# Nanobody changes against a bacterial GNAT family acetyltransferase

Target, a bacterial GNAT family acetyltransferase: MDIRFAQNQDITDILNLLEQVNLIHHQARPDILKEGTKYTYDEVATIIENPQRPILVAVEDNRVLGYMFGVFQETEEDNILVAEKSLYIDDICIDQDARGKHVGQKLYQATKELAADTGCRRITLNVWAFNESAKSFYEKMGMQTFKTTLEDIL

Starting nanobody, numbered sequentially along the chain: QVQLVESGGGSAQPGGSLRLSCAVSGSIPSGNIMGWFRQAPGKQRELVARIGKSARLTNYADSVKGRFTISRDNGWNTVYLQSNSLKPEDSAVYYCNVFGSGPGGTKWGDYWGQGTQVTVSS

Predicted structure:
């Protein structure tokens, strides 16, 4: 299994995985998330060329087993905020048929190396409250709760 | 502030080799990702190869795998593309790219060279 930056040849496999993860999210919160994919083919192709939006893929036997969509971010200093650079994990997905291959762990480790190579202060992400297995995975990787978003449905 | 100077382009016969170099000077970011892109007339620019500072993360377009090798010298902030077994389809303007810390170390910078022409005879 090889971890590398995504290329245009990977887009179809990436879209299939985007659909898998979004279906889970749609089934849990149909009030917020429609069926479909977060990005279209053309949007992924644009992101691949953007160095501020790295995509990592785990590849085996010419098949994408998982991906990580990242966003290099910066916080500007103001009266109370300390300036910093960070890597935001916008989306990470492992093919459901790739269990037992440590794909998630390897993708996360490669994401840490990318963040270190570029001088990021931290890695961040958001986890849907309903997704306890994802939250457990990130805690095992060493992530801690940074902040919580709450809702009051009216 | 950041300057990228490509060299090593030119003409080659099919099956030949060229070594592209890109020297990065000026206010060089301490953390960066370096790469090579190319653009043929009438086509969109495409990634050829990319390399992280630790050299563990590399990437090659399928069209160049096994023929091209990206490498970098972190001491001289230079990235190389060894381009072997050249084909007419490799003819393009090749651009060096550096992504990393911008001025002051708290912002990102995305820097591009002016390009160097590679022409492989048909």
């Amino acid at each position: 299994m090889d971890i590398r930056f995504a290329q245009n040849q990977d887009i179809t496999d990436i879209l299939n995985l985007l659909e898998q993860v979004n279906l889970i999210h749609h089934q849990a919160r149909p009030d917020i998330l429609k069926e479909g994919t977060k990005y279209t083919y053309d949007e992924v192709a644009t992101i691949i060329e953007n160095p501020q939006r790295p995509i990592l893929v785990a590849v085996e036997d010419n098949r994408v087993l998982g991906y990580m969509f990242g966003v290099f971010q910066e916080t500007e200093e103001d009266n109370i905020l300390v300036a910093e650079k960070s890597l935001y994990i916008d989306d990470i997905c492992i093919d459901q048929d790739a269990r037992g291959k440590h794909v998630g762990q390897k993708l996360y480790q490669a994401t840490k190396e990318l963040a270190a190579d570029t001088g990021c202060r931290r890695i961040t992400l958001n986890v849907w409250a309903f997704n306890e297995s994802a939250k457990s995975f990130y805690e095992k990787m060493g992530m801690q709760t940074f902040k919580t978003t709450l809702e009051d449905i009216l | 502030q950041v300057q990228l100077v490509e060299s090593g382009g030119g003409s080659a016969q099919p099956g030949g080799s060229l070594r592209l170099s890109c020297a990065v000077s000026g206010s060089i970011p301490s953390g960066n990702i370096m790469g090579w892109f190319r653009q043929a007339p009438g086509k969109q620019r495409e990634l050829v190869a990319r390399i992280g500072k630790s050299a563990r993360l590399t990437n090659y377009a399928d069209s160049v795998k096994g023929r091209f090798t990206i490498s970098r010298d972190n001491g001289w902030n230079t990235v190389y593309l060894q381009s072997n077994s050249l084909k007419p389809e490799d003819s393009a303007v090749y651009y060096c790219n550096v992504f990393g810390s911008g001025p002051g170390g708290t912002k990102w910078g995305d820097y591009w060279g002016q390009g160097t022409q590679v022409t492989v005879s048909s």

All structures here are modeled, and every effect on binding is predicted rather than measured.

## The CDR loops at the target's acidic patch and Phe5

The first mutant combines Asn32His in CDR1 with Lys107Arg in CDR3. Asn32 makes a backbone hydrogen bond with target Asp117, while Lys107 lies against target Glu74 and forms salt bridges with Glu74 and Glu76. After these changes, the binder shows a predicted gain in affinity over the starting design, and the mutant becomes the parent. His32 has no steady contact, but Arg107 keeps the salt bridges and also packs against Glu76. Its broad guanidinium group may suit this acidic patch, although neither change is tested alone.

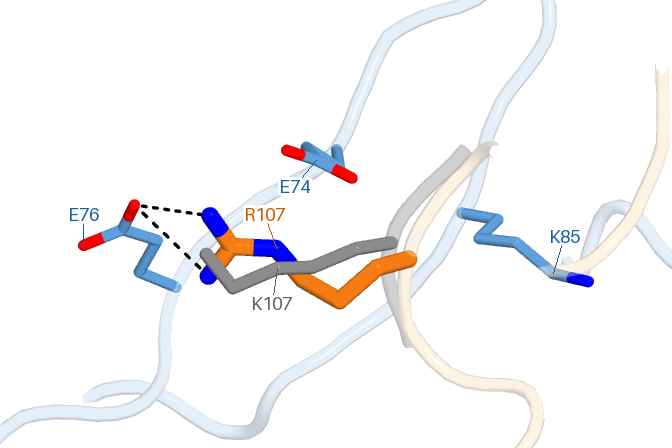
Lys107Arg beside target Glu74, Glu76 and Lys85, with the old side chain gray, the new one orange and target residues blue. Only one of the repeated predictions is pictured each time, with dashes for its possible hydrogen bonds; the description keeps to bonds found in a majority of the models.

Gly52Ser changes a CDR2 residue that only grazes target Phe5. This mutant shows improved binding in the model and takes over as parent. Ser52 now rests against the Phe5 ring, so a small side chain probably fills space that glycine leaves empty.

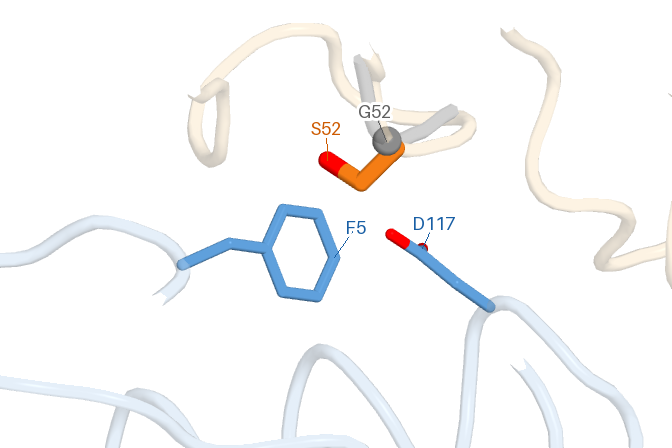
Gly52Ser with target Phe5 and Asp117.

Phe99Asp and Arg107Leu both fall in CDR3. Phe99 sits against target Pro51, Gln52 and Phe72, and Arg107 pairs with target Glu74 and Glu76. The combination is expected to weaken binding greatly, and the parent stays. No reliable complex emerges. Putting a carboxylate against nonpolar rings and removing a positive charge from the acidic patch could each be costly.

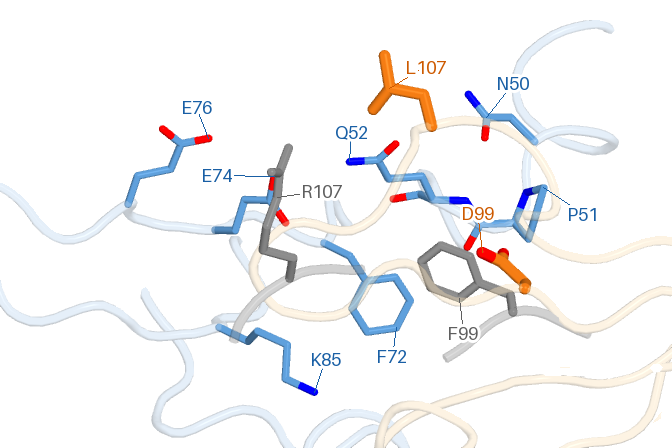
Phe99Asp and Arg107Leu, overlaid on the parent's pose, near target Pro51, Gln52, Phe72, Glu74 and Glu76.

## Along the target helix that carries Asp117

Gly31His in CDR1 comes with Leu57Phe in CDR2. Gly31 brushes target Asp117 and Thr118, while Leu57 nestles among target Ile3, Phe5, Leu56 and Leu114. In the model, the mutant underperforms the parent and is set aside. His31 packs on target Asp117, Thr118 and Gly119, and Phe57 gives up Ile3 while reaching Ala110 and Glu113. Some hydrogen bonds appear elsewhere, but binder Ile33 loses target Leu114, and binder Arg50 loses target Glu49 and Pro51. The added bulk may shift how the binder sits.

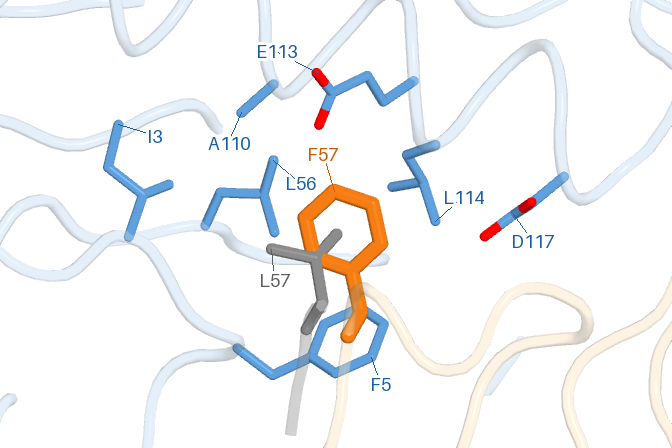
Leu57Phe among target Ile3, Phe5, Leu56, Ala110, Glu113 and Leu114.

Ser52Ala and Ser54Ile replace CDR2 serines. Ser52 touches target Phe5, and Ser54 hydrogen-bonds to target Asp117 through its side chain and backbone. The predicted effect is unfavorable, so the parent is kept. Ala52 still touches Phe5, whereas Ile54 lies against target Glu113 and Asp117 without hydrogen bonding. Trading a hydroxyl for hydrocarbon beside acidic residues is the likelier cost, though Ala52 may contribute.

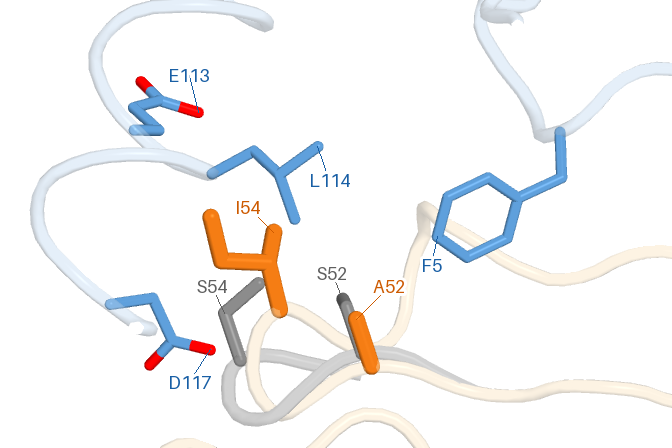
Ser52Ala and Ser54Ile with target Phe5, Glu113, Leu114 and Asp117.

Ser52Thr is paired with Leu57Phe, altering the serine on target Phe5 and the leucine in the neighboring hydrophobic pocket. Modeling suggests that the binder loses affinity, and neither change is retained. Thr52 keeps Phe5 and gains a hydrogen bond to target Asp117, one of several new bonds, but Phe57 again leaves target Ile3. Binder Ile33 loses target Phe5 and Leu114, and binder Arg50 loses its bond to target Glu49. The similar losses in both Phe57 mutants suggest a poorly fitting ring, without isolating it.

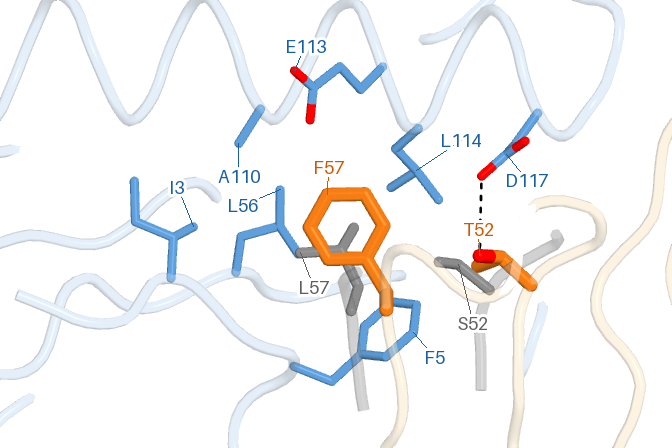
Ser52Thr and Leu57Phe near target Ile3, Phe5, Leu56, Leu114 and Asp117.

Gly31Leu and Arg107Thr change the glycine skimming target Asp117 and Thr118 and the arginine paired with target Glu74 and Glu76. The binder shows a predicted loss in affinity relative to the parent, which remains in place. Leu31 finds no lasting contact, and Thr107 touches Glu74 but cannot form salt bridges. Binder His32 gains target Thr118, while binder Ile33 loses Leu114 and Thr118. Both the missing charge and the disturbed CDR1 packing are plausible causes.

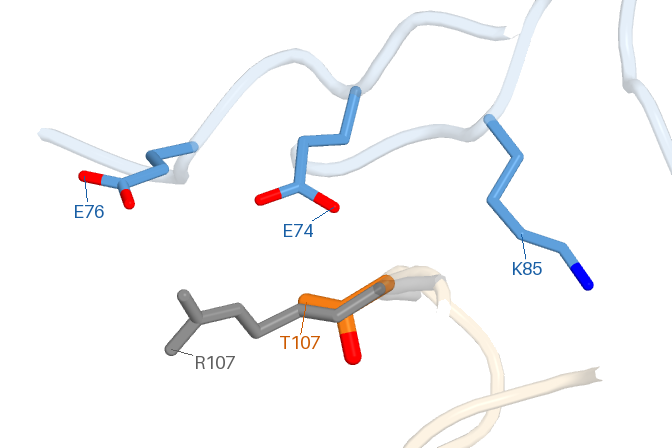
Arg107Thr beside target Glu74, Glu76 and Lys85.

## CDR3, CDR2 and the target's strands

Gly105Thr changes a CDR3 residue whose backbone hydrogen-bonds to target Lys85. The mutant shows essentially unchanged binding in the model and is not carried forward. Thr105 makes no steady contact, while binder Leu47 gains a backbone hydrogen bond to target Glu49. The Lys85 bond may be dispensable, or its loss may be offset.

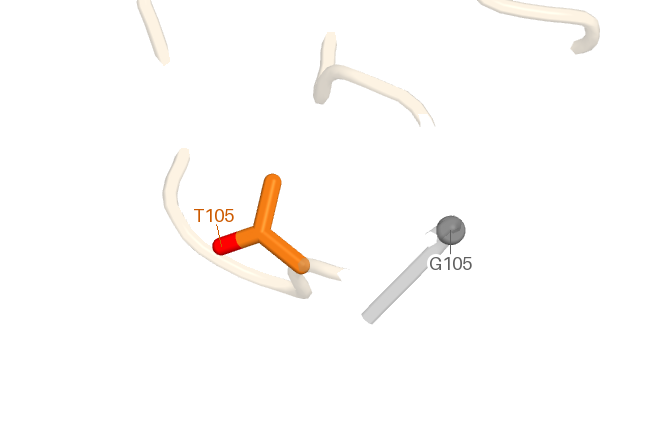
Gly105Thr, with the parent overlaid on the mutant's pose and no target residue close enough to draw.

Lys53Gly and Leu57Ser shorten CDR2 side chains. Lys53 leans on target Asp117, and Leu57 contacts target Ile3, Phe5, Leu56 and Leu114. Together they are expected to weaken binding sharply, so the parent stands. The model cannot place this binder with confidence. Serine would leave the hydrophobic pocket underfilled, and glycine could loosen the loop, but their effects cannot be separated.

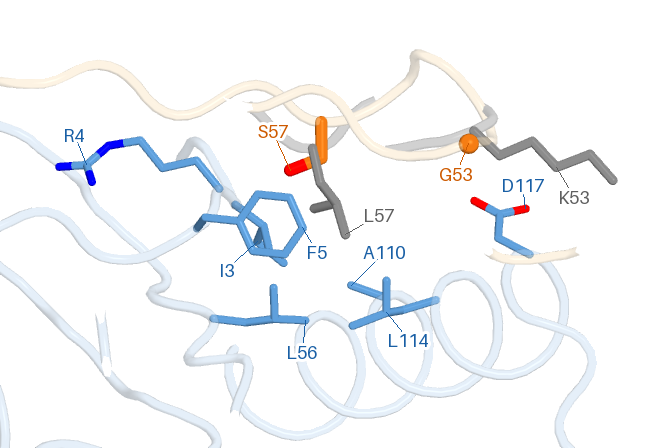
Lys53Gly and Leu57Ser, overlaid on the parent's pose, near target Ile3, Phe5, Leu56, Leu114 and Asp117.

Asn59Ile replaces a CDR2 residue that lies against target Phe5 and Gln7 and hydrogen-bonds to the backbone of target Ala6. In the model, the mutant falls far short of the parent and is dropped. Ile59 keeps the packing but loses the hydrogen bond. Backbone bonds from binder Thr58 to target Phe5 and binder Tyr60 to target Gln7 also disappear. The asparagine amide seems to hold this whole stretch against the target's N-terminal segment.

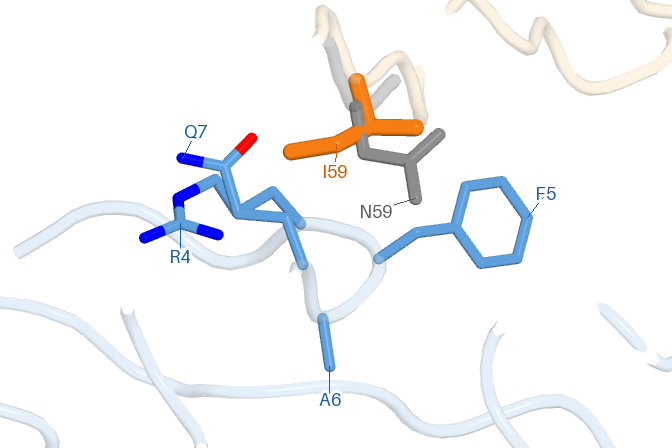
Asn59Ile alongside target Arg4, Phe5, Ala6 and Gln7.

Trp108His changes a CDR3 residue that packs against target Phe72, Glu74, Lys85, Thr118 and Cys120. Its side chain hydrogen-bonds to the target Gln73 backbone, and its backbone to Glu74. The predicted effect is strongly unfavorable, and Trp108 stays. No dependable binding pose is found. Histidine can still donate a hydrogen bond, but is probably too small and polar to fill the indole's place.

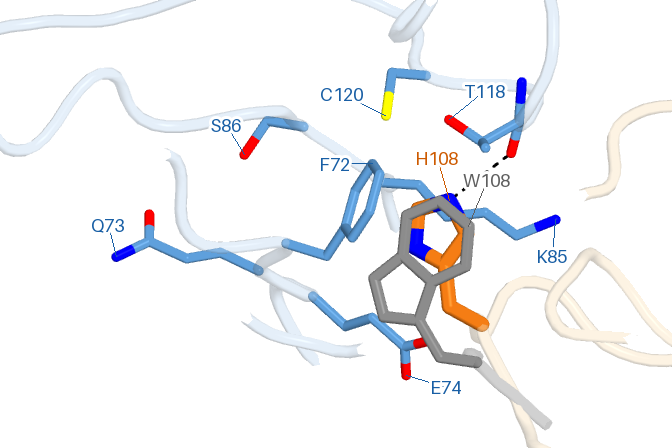
Trp108His among target Phe72, Gln73, Glu74, Lys85, Thr118 and Cys120.

## Charged edges and nonpolar pockets

Arg56Lys in CDR2 comes with Asp110Glu in CDR3. Arg56 forms a salt bridge with target Glu113, and Asp110 hardly reaches target Pro51. Modeling suggests that the binder gains affinity, making this mutant the parent. Lys56 preserves the salt bridge, Glu110 packs on Pro51, and binder Leu57 adds contact with target Arg4. Both charges are conserved, so a better fit is the likely reason, though neither change can take sole credit.

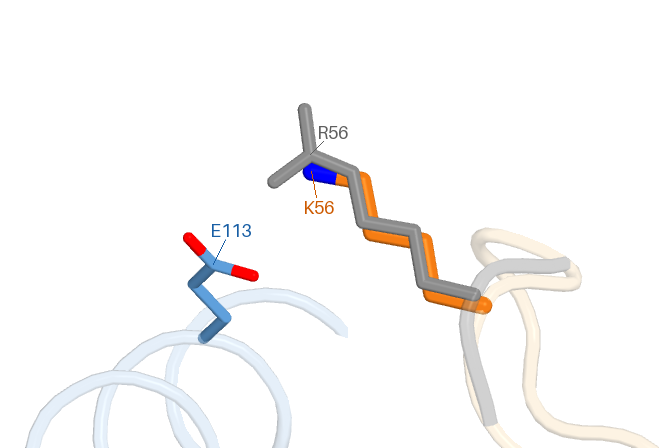
Arg56Lys beside target Glu113.

Leu57Ala and Asn59Leu alter neighboring CDR2 positions. Leu57 touches target Ile3, Arg4, Phe5, Leu56 and Leu114, while Asn59 packs on Phe5 and Gln7 and bonds to the Ala6 backbone. The binder shows a large predicted loss in affinity, and the parent is kept. Its placement on the target becomes uncertain. Leu59, like Ile59, lacks the amide, and Ala57 probably leaves a cavity as well.

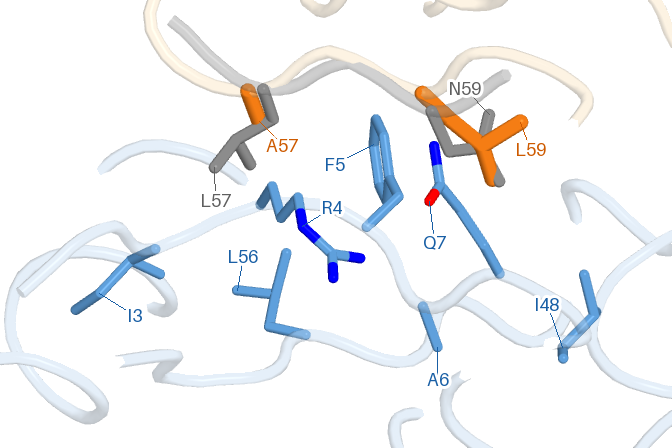
Leu57Ala and Asn59Leu near target Ile3, Arg4, Phe5, Ala6, Gln7 and Leu56.

Trp108Thr replaces the indole lodged among target Phe72, Gln73, Glu74, Lys85, Thr118 and Cys120. This mutant shows greatly reduced binding in the model and is discarded. As with histidine, there is no trustworthy pose, supporting the idea that this site needs a large ring system.

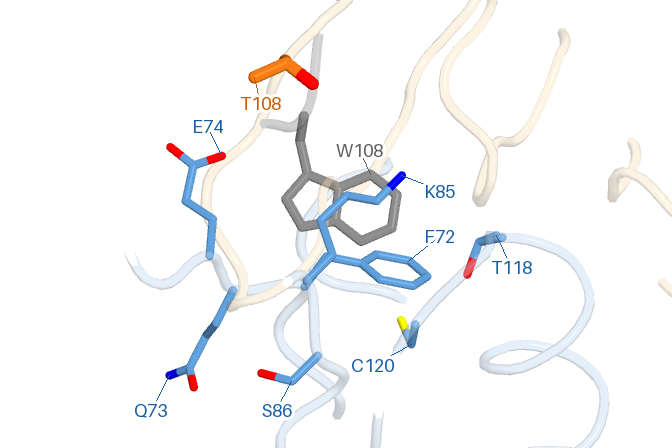
Trp108Thr, overlaid on the parent's pose, among target Phe72, Gln73, Glu74, Lys85, Thr118 and Cys120.

His32Tyr changes a CDR1 residue in only glancing contact with target Asp117. It is expected to leave binding about as it is, so His32 stays. Tyr32 packs on target Thr118, but this apparently peripheral contact brings no clear benefit.

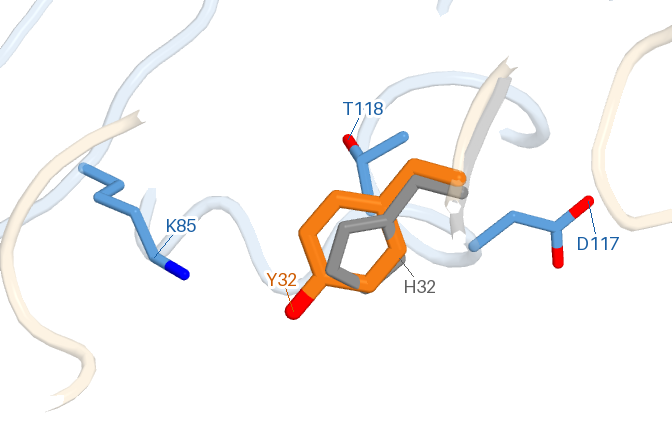
His32Tyr near target Lys85, Asp117 and Thr118.

Ser52Tyr and Phe99Tyr change the serine against target Phe5 and the ring against target Pro51, Gln52 and Phe72. In the model, the mutant performs far below the parent and is not adopted. No convincing complex forms. Tyr52 may overcrowd a space suited to serine, and Tyr99 may bury a hydroxyl without a partner; either could be responsible.

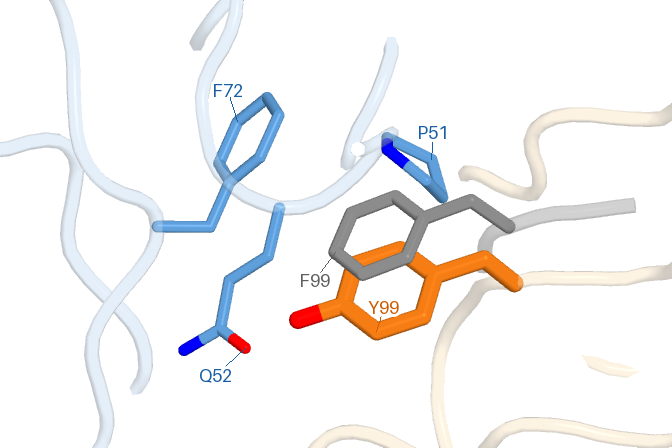
Phe99Tyr with target Pro51, Gln52 and Phe72.

## The resulting interface

The best design carries Asn32His, Gly52Ser, Arg56Lys, Lys107Arg and Asp110Glu. It has a confidently modeled interface and is predicted to bind far better than the starting nanobody.

Final sequence: QVQLVESGGGSAQPGGSLRLSCAVSGSIPSGHIMGWFRQAPGKQRELVARISKSAKLTNYADSVKGRFTISRDNGWNTVYLQSNSLKPEDSAVYYCNVFGSGPGGTRWGEYWGQGTQVTVSS

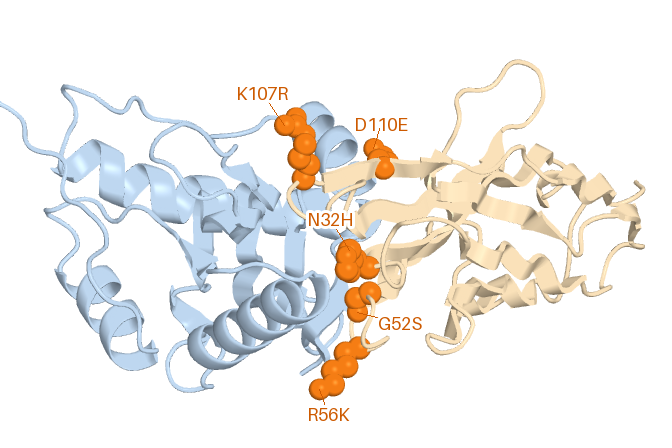
The final complex, with the target pale blue, the binder pale orange and side chains that differ from the start as orange spheres.

The clearest preferences come from single changes. The predictions favor the binder's large Trp108 between target Phe72, Thr118 and Cys120, the amide of Asn59 against the target Ala6 backbone, and serine over glycine at binder position 52, beside target Phe5.

Paired changes give less certain guidance. On the binder, they favor leucine at 57 in the pocket of target Ile3, Phe5, Leu56 and Leu114, and phenylalanine at 99 against target Pro51 and Phe72. The target's acidic residues appear to want polar partners: Arg107 for Glu74 and Glu76, Lys56 for Glu113, and Ser54 for Asp117. Binder Glu110 adds packing on target Pro51, while binder positions 32 and 105 tolerate the substitutions tried.

The predictions argue against shrinking the binder's Trp108 or making its Asn59 hydrophobic. More tentatively, they disfavor resizing Leu57, adding bulk at 31 or 52, making 99 more polar, placing hydrocarbon at 54, and removing the positive charge at 107.